The site on this Ficolin-1-like protein from Diabrotica virgifera virgifera poses a mixed chemical problem. Glycine-rich loops offer mostly backbone, while the surface around them mingles hydrophobic, polar and charged side chains. A binder has to cover the greasy parts without stranding polar groups away from water.

Target sequence: MQTRGGGWTVVQRRIDGSVDFYRDRREYKFGFGDLNGEHWLGLENLYHLTAFKDNQLLVELVDKDGIIAYALYNSFAIGSELEDYYLNTLKGYSGDAGDSLTYHLGQKFTTKDLDLDQYSGNCAELELGAWWYNACYQSNLNGKFRNMFRTEAYSDKGINWFSFRNDKYFLSQTRMLVRPKF

Starting design, a helical minibinder of 67 residues: RRRRRSDDDDDERQRMRFMIQFIMQLMQQYEDDDDPEKRQLFKIVRRLMKKGEPKAAFRLLIYILQQ

Here is the predicted structure of the unmutated complex.
């Protein structure tokens, strides 16, 4: 975990589609996958890492051509389980990926079995993932791992970060990393 | 004969391996802290791991990182 000065903890990693990310609330709470491969660290772990000390969030995105872009947030935290792990703090954006996470600020974390979004349906079921959905997203990093190109305009669901690539382009790799600021 | 029981046991074993891997990554990253009080607490984390108590080790590890 030596990207941009080291000391990073990997919260999320997408590489090859080997791990199913269309999971229920219990699995998103505790984490799943393989820490040496594709994984989600767990909302409970992320809460404890970010709630009591200021943390940075680094989002690393790789497109199908191998082009790498970053979004860095100097302050990042999520709420407790009693607060539905909402996106509590997101400040100090920089980087070349564009900001596709601030749209989600203040939103609770929605899974296929617990709908906490601002949409009349369940965004996790519609987008085949789990996220701090609004109605529904500008980013969907826990979405389905897919081929690069869509054949249907509005029905394809994948791994997206709208400001880096639009919602019709599926990223080939992602990482979400946190690090204490102080 | 149920594959579901074997799959549940595999899931629990995989979750334990996940937690142990995470503990080891955090220890490797943080245990050489400049604070001698924290270094002593990290030694206790290591001892709990050696005793086969990874859940207790994890709780202590998270406590240290919150300080």
């Amino acid at each position: 975990m030596q990207t941009r000065g080291g000391g990073w903890t990997v919260v999320q990693r997408r590489i090859d589609g080997s791990v199913d990310f269309y999971r229920d609330r219990r699995e998103y709470k505790f984490g799943f996958g393989d820490l040496n491969g594709e994984h989600w660290l767990g909302l409970e772990n992320l809460y404890h890492l970010t709630a009591f000390k200021d943390n940075q969030l680094l989002v690393e995105l790789v497109d199908k051509d191998g082009i790498i872009a970053y979004a860095l947030y100097n302050s990042f935290a999520i709420g407790s389980e009693l607060e539905d792990y909402y996106l509590n703090t997101l400040k100090g954006y920089s980087g070349d990926a564009g900001d596709s996470l601030t749209y989600h600020l203040g939103q609770k974390f929605t899974t296929k079995d617990l709908d906490l979004d601002q949409y009349s349906g369940n965004c996790a079921e519609l987008e085949l993932g789990a996220w701090w959905y609004n109605a529904c997203y500008q980013s969907n990093l826990n979405g389905k791992f897919r081929n690069m190109f869509r054949t249907e305009a509005y029905s394809d669901k994948g791994i997206n970060w709208f400001s880096f690539r639009n919602d019709k382009y599926f990223l080939s790799q992602t990482r979400m990393l946190v690090r204490p600021k102080f | 004969r149920r594959r579901r029981r074997s799959d549940d046991d595999d899931d629990e074993r995989q979750r334990m391996r996940f937690m142990i891997q995470f503990i080891m990554q955090l220890m490797q990253q943080y245990e050489d802290d400049d604070d001698p009080e924290k270094r002593q607490l990290f030694k206790i984390v290591r001892r709990l791991m050696k005793k086969g108590e990874p859940k207790a080790a994890f709780r202590l590890l998270i406590y240290i990182l919150q300080q």

Nothing here comes from the bench: both the structures and the effects on binding are computed. Each step modifies the best design so far, called the reference.

## Step 1: Positions 18, 21 and 65

The substitutions are Phe18 to Met, Gln21 to Arg and Leu65 to Phe. On helix 1, Phe18 lies against the target's Gly31, Phe32, Gly33, Leu35, His39 and Leu41, and Gln21 meets Leu35. On helix 3, Leu65 grazes target Leu49 and Lys53. The model predicts severely impaired binding. It cannot place the variant reliably, possibly because the broad contact of the ring is gone.

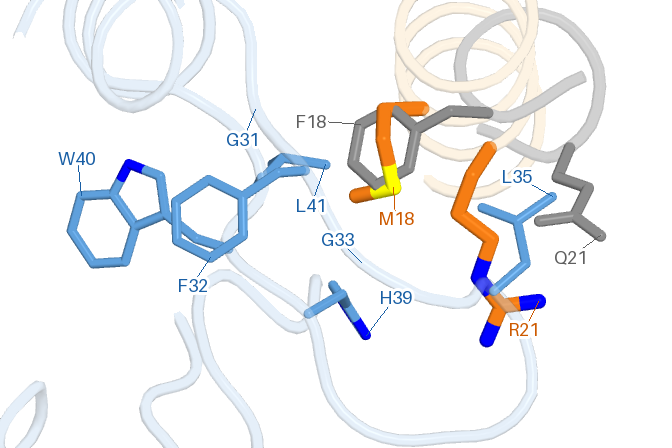
Phe18 to Met and Gln21 to Arg near target Phe32, Leu35 and Leu41, with old side chains gray, new ones orange and target residues blue. Throughout, dashed lines are the polar contacts of just the one model drawn; the text counts only contacts that most of the models share.

## Step 2: Positions 18, 21 and 67

Phe18 to Leu and Gln21 to Ile alter the same contacts around target Leu35, while Gln67 to Asn changes a terminal residue that brushes target Lys53. This variant is expected to bind far less strongly. No dependable complex emerges, suggesting that aliphatic bulk may not replace an aromatic face.

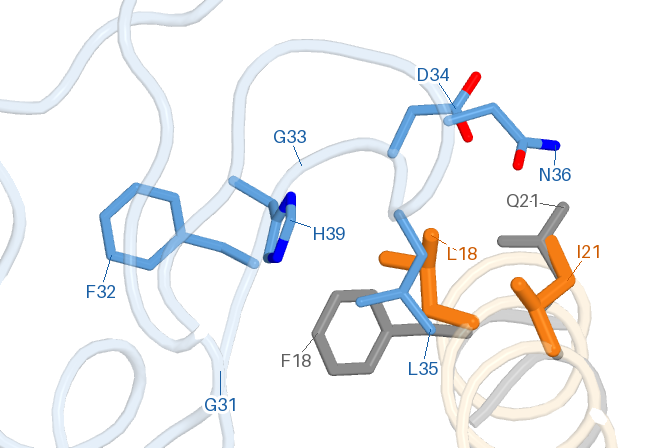
Phe18 to Leu and Gln21 to Ile, overlaid on the reference pose beside target Gly31 through Asn36.

## Step 3: Positions 15, 18 and 38

Phe18 to Trp comes with Arg15 to Lys and, on helix 2, Lys38 to Glu. Arg15 and Lys38 sit near like charges, target Arg26 and Lys53 respectively. The computed verdict on binding is much worse. Without a credible pose, I cannot separate the larger ring from its companions.

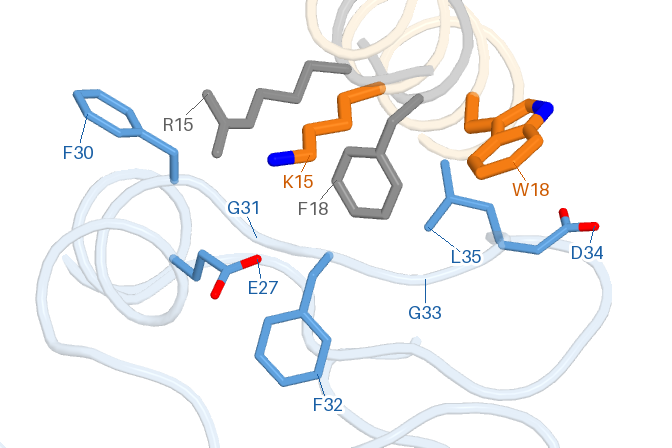
Phe18 to Trp and Arg15 to Lys, overlaid on the reference pose near target Glu27 and Phe30 through Leu35.

## Step 4: Positions 26, 29 and 62

Next come Leu26 to Ser, Gln29 to Asn and Ile62 to Leu. The original residues skim target Thr9, touch Gly7 and lean on His48, respectively. Against this target, the variant is predicted to be a far worse binder than the reference. Its placement is uncertain; the shorter helix 1 side chains may no longer reach their partners.

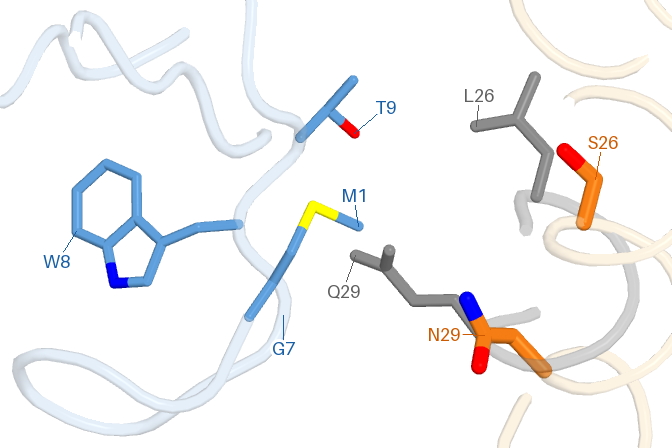
Gln29 to Asn and Leu26 to Ser, overlaid on the reference pose near target Gly7, Trp8 and Thr9.

## Step 5: Positions 14, 19 and 66

This step combines Gln14 to Arg, Met19 to Arg and Gln66 to Asn. Gln14 grazes target Gly33, Met19 has no lasting partner, and Gln66 touches target Phe52 and hydrogen-bonds to the His48 backbone. The model predicts improved binding, and all three substitutions enter the reference. Neither arginine makes a persistent contact, and Asn66 keeps only Phe52, so the contacts do not explain the gain.

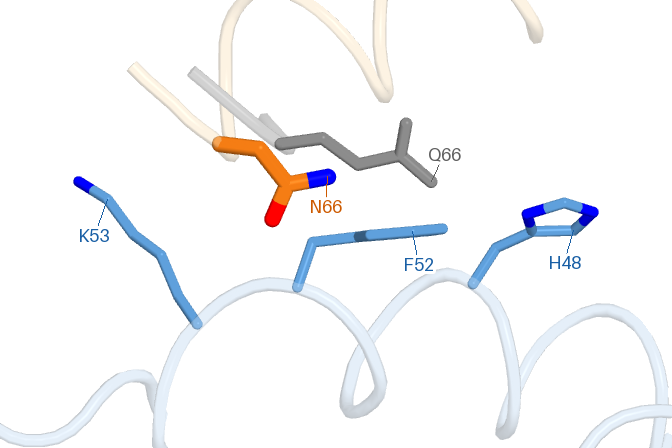
Gln66 to Asn beside target His48, Phe52 and Lys53.

## Step 6: Positions 18 and 66

Phe18 to Leu replaces the ring against the target's Gly31 loop, and Asn66 to Pro changes the neighbour of target Phe52. The variant is expected to bind much less strongly. It finds no convincing pose. Losing the ring is one plausible cause, and proline, which lacks an amide hydrogen, could also disturb the end of helix 3.

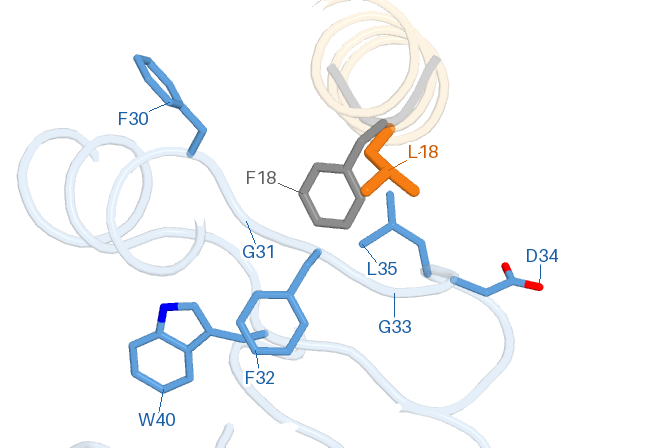
Phe18 to Leu, overlaid on the reference pose beside target Phe30 through Leu35.

## Step 7: Positions 18, 22 and 65

Phe18 to Trp now accompanies Phe22 to Leu and Leu65 to Met. Phe18 covers the target's Gly31 loop, Phe22 contacts target Thr9, Leu41 and Asn45, and Leu65 just reaches target Lys53. The computed verdict is improved binding, making this the reference.

Trp18 keeps the loop contacts, reaches target His39 and hydrogen-bonds to the backbone of Phe30 and Leu41. Indole suits such a surface because it combines a flat face with an NH donor. Leu22 retains Leu41 and Asn45, while Met65 lightly touches target Thr9, Leu49, Pro180 and Phe182. Elsewhere, binder Asp11 gains a salt bridge to Arg26, and binder Arg19 a hydrogen bond to Asn45. Since Trp18 fares badly in step 3, context seems to matter; perhaps the smaller Leu22 makes room.

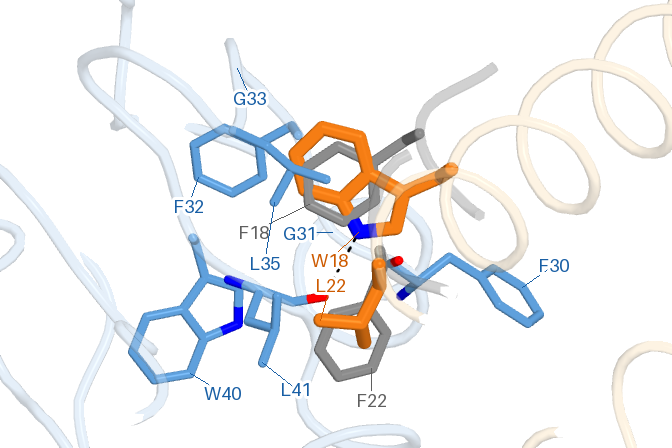
Phe18 to Trp and Phe22 to Leu near target Phe30 through Gly33, Leu35 and Leu41.

## Step 8: Positions 29, 32 and 62

The substitutions are Gln29 to Met, Asp32 to Glu and Ile62 to Leu. Gln29 hydrogen-bonds to the backbone of target Trp8, Asp32 sits unengaged in a binder loop, and Ile62 rests on target His48 and Leu49. The variant is modelled as a far worse binder than the reference. Met29 touches target Gly7 and Trp8 without that bond. Leu62 keeps its partners, but binder Arg19 and Phe58 lose Asn45. The missing bond or the altered branching at 62 could be responsible.

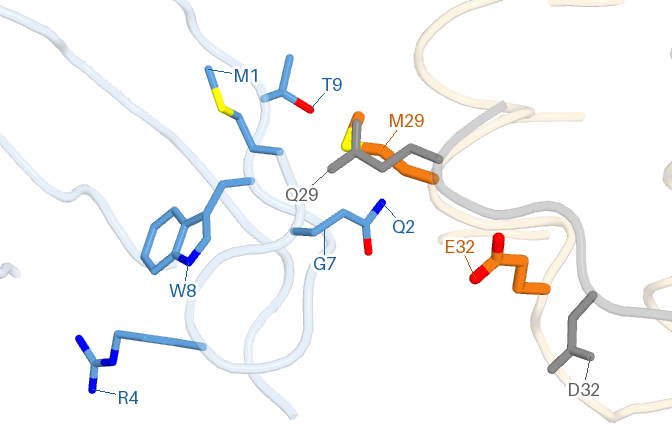
Gln29 to Met and Asp32 to Glu near target Arg4, Gly7 and Trp8.

## Step 9: Positions 18, 24 and 30

Here Trp18 to Phe joins Met24 to Gln and Tyr30 to Leu. Trp18 has its backbone bonds, Met24 has no regular partner, and Tyr30 lies along target Gly5 through Gly7, bonding to the Gly7 backbone. The model predicts greatly impaired binding. Phe18 makes no hydrogen bonds and Leu30 disengages, which probably loosens helix 1 at both glycine-rich loops.

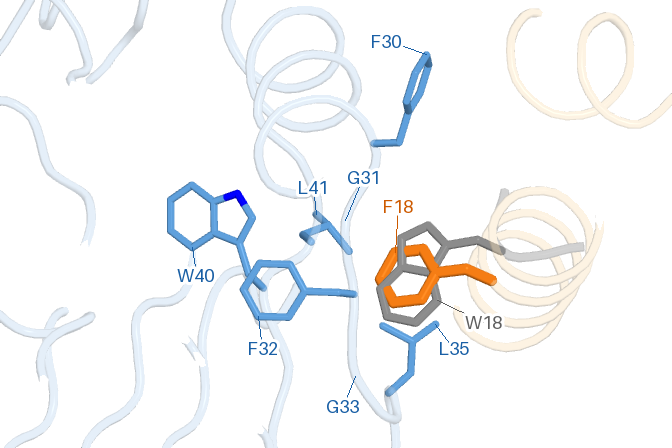
Trp18 to Phe beside target Phe30 through Gly33 and Leu41.

## Step 10: Positions 10, 18 and 30

Trp18 to Phe and Tyr30 to Phe change the same backbone-bonding residues, and Asp10 to Glu changes one with no stable contact. The variant is expected to bind less strongly. Phe18 still covers the loop, but Phe30 only skims target Gly7 and Thr9, and the binder shifts. Rings without their polar groups appear insufficient.

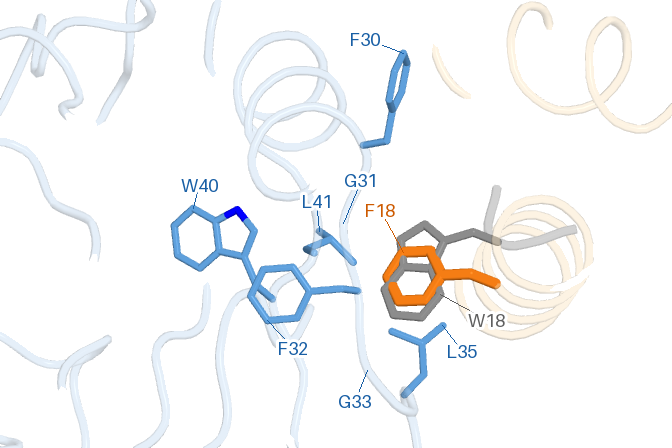
Trp18 to Phe among target Phe32, Leu35, Trp40 and Leu41.

## Step 11: Positions 26, 30 and 31

This step makes Leu26 to Glu, Tyr30 to Asp and Glu31 to Ile. Leu26 contacts target Thr9, Tyr30 covers the target's Gly5 loop, and Glu31 is unengaged. The predicted verdict on binding is much worse. The complex cannot be modelled with confidence, perhaps because carboxylates are costly to bury against this uncharged stretch.

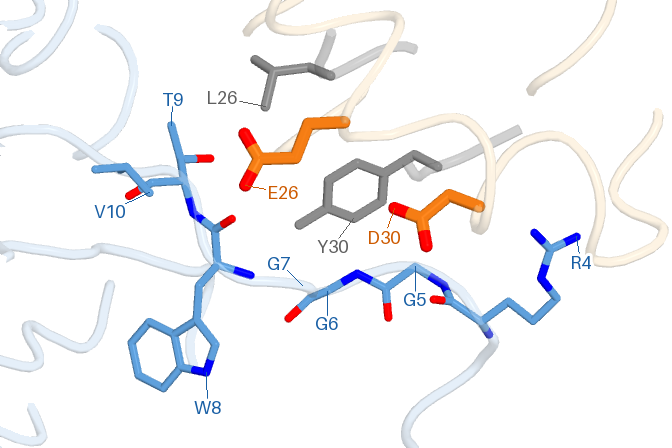
Leu26 to Glu and Tyr30 to Asp, overlaid on the reference pose along target Arg4 through Val10.

## Step 12: Positions 11 and 58

Asp11 to Glu lengthens the salt-bridge partner of target Arg26, and Phe58 to Leu removes a ring resting on target Asn45 and Leu49. The variant is predicted to be a better binder and becomes the reference. Glu11 and Leu58 only graze Arg26 and Asn45, respectively. However, binder Tyr30 and Arg59 gain hydrogen bonds to target Thr9 and His48, while those from Trp18 to Leu41 and Arg19 to Asn45 disappear. The helices may settle better, though this exchange offers no clear explanation.

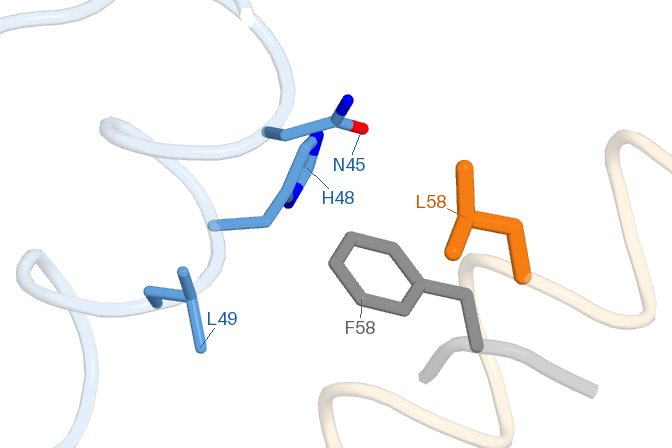
Phe58 to Leu beside target Asn45, His48 and Leu49.

## Step 13: Positions 19, 30 and 62

The substitutions are Arg19 to Leu, Tyr30 to Phe and Ile62 to Arg. Arg19 brushes target Phe30, Tyr30 bonds to target Gly7 and Thr9, and Ile62 sits against target Asn45, His48 and Leu49. The model predicts sharply impaired binding. In a shifted pose, Leu19 is idle, binder Phe30 moves to Leu49, and Arg62 bonds to Asn45 but leaves Leu49. Both the lost hydroxyl and a charge on a partly greasy patch may contribute.

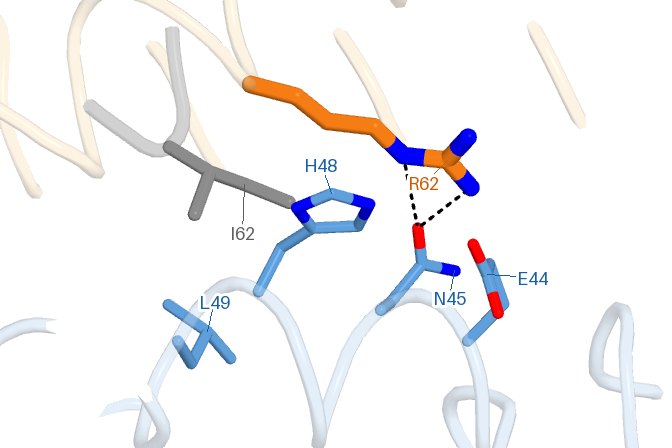
Ile62 to Arg near target Glu44, Asn45, His48 and Leu49.

## Step 14: Positions 26, 30 and 66

Leu26 to Ile and Tyr30 to Phe, both beside target Thr9, come with Asn66 to Gln. Asn66 touches target Lys53 and bonds to Asn55 and the Leu49 backbone. This variant is expected to bind less strongly. Binder Ile26 and Phe30 make no lasting contact, and Gln66 reaches target Pro180 but gives up Asn55. The lost hydrogen bonds are a likely cause.

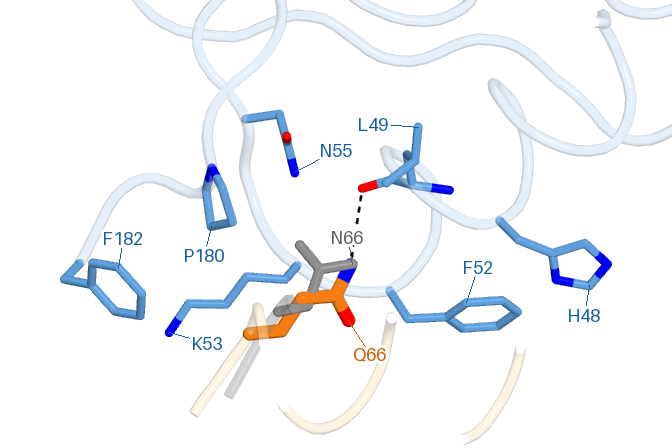
Asn66 to Gln among target Leu49, Lys53, Asn55 and Pro180.

## Step 15: Positions 25 and 55

Gln25 to Ile changes a neighbour of target Leu35, and Lys55 to Leu changes an unengaged residue on helix 3. The computed verdict is much weaker binding. Ile25 still meets Leu35 and Leu55 finds no partner, while binder Tyr30 loses its packing against Gly7 and its bond to Thr9. The local contacts do not account for so large a drop.

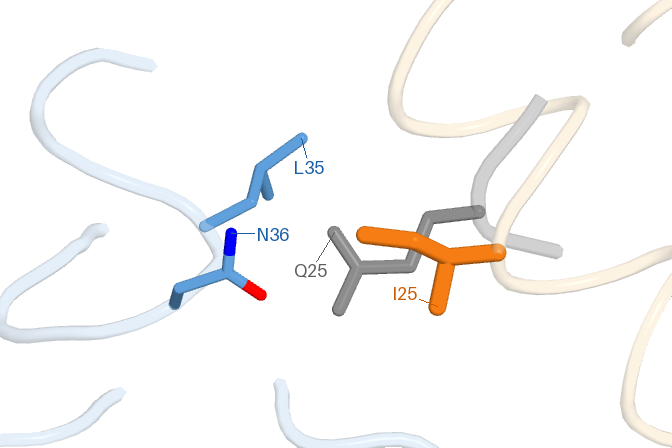
Gln25 to Ile beside target Leu35 and Asn36.

## Step 16: Positions 15, 55 and 62

Lys55 to Leu returns with Arg15 to Asn and Ile62 to Val. Lys55 has no partner, Arg15 touches target Phe30 near the positive Arg26, and Ile62 contacts target Asn45, His48 and Leu49. The variant is predicted to be a better binder than the reference, and all three substitutions are kept.

The pose shifts, bringing Leu55 onto His48 and Val62 onto Leu49 and Phe52. Asn15 keeps Phe30 without the like-charge pairing. Binder Arg14, Trp18 and Arg19 gain hydrogen bonds, although Tyr30 loses its bond to Thr9. Reduced repulsion and a smaller residue at 62 may allow a better fit; step 15 suggests that Leu55 is no guarantee.

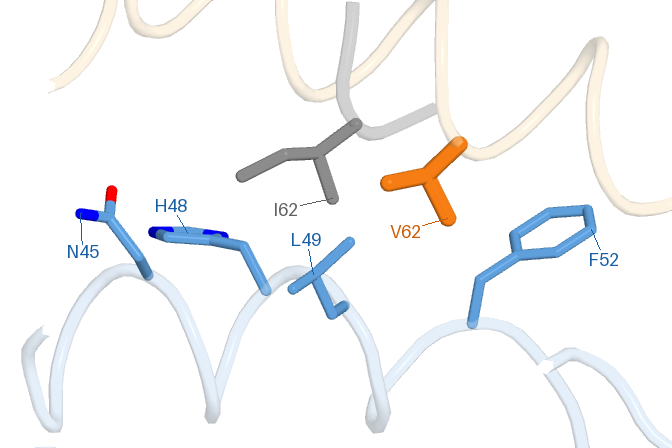
Ile62 to Val near target Asn45, His48, Leu49 and Phe52.

## What the target wants

The step 16 design is the best overall, with predicted binding far better than that of the starting design.

Final sequence: RRRRRSDDDDEERRNMRWRIQLIMQLMQQYEDDDDPEKRQLFKIVRRLMKKGEPLAALRLLVYIMNQ

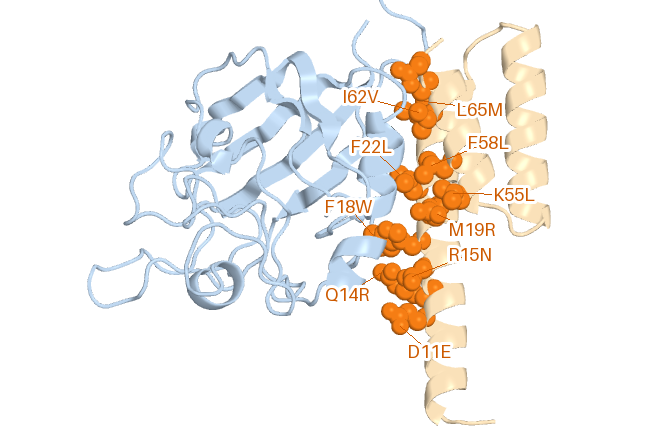
The final complex, with the target pale blue, the binder pale orange and side chains that differ from the start as orange spheres.

No substitution is tested alone, so these preferences are inferences. The predictions favor aromatic side chains that also donate hydrogen bonds to exposed target backbone: Trp18 at the Gly31 loop and Tyr30 at the Gly5 loop. Between them, the favored binder sets Leu22 against target Leu41 and Leu26 against Thr9, while its polar Gln25 and Gln29 bond to target Asn36 and the Trp8 backbone. Near target Arg26, an acid at binder position 11 and a neutral residue at 15 fare well.

On helix 3, the predictions favor modest aliphatic residues at 55, 58 and 62 along the target's Asn45 to Phe52 stretch, with β-branched Val or Ile at 62, and a compact Asn at 66. They disfavor variants carrying an aliphatic residue at 18, any tested replacement of Leu26, Gln29 or Tyr30, Ile at 25, Leu or Arg at 62, or Pro at 66.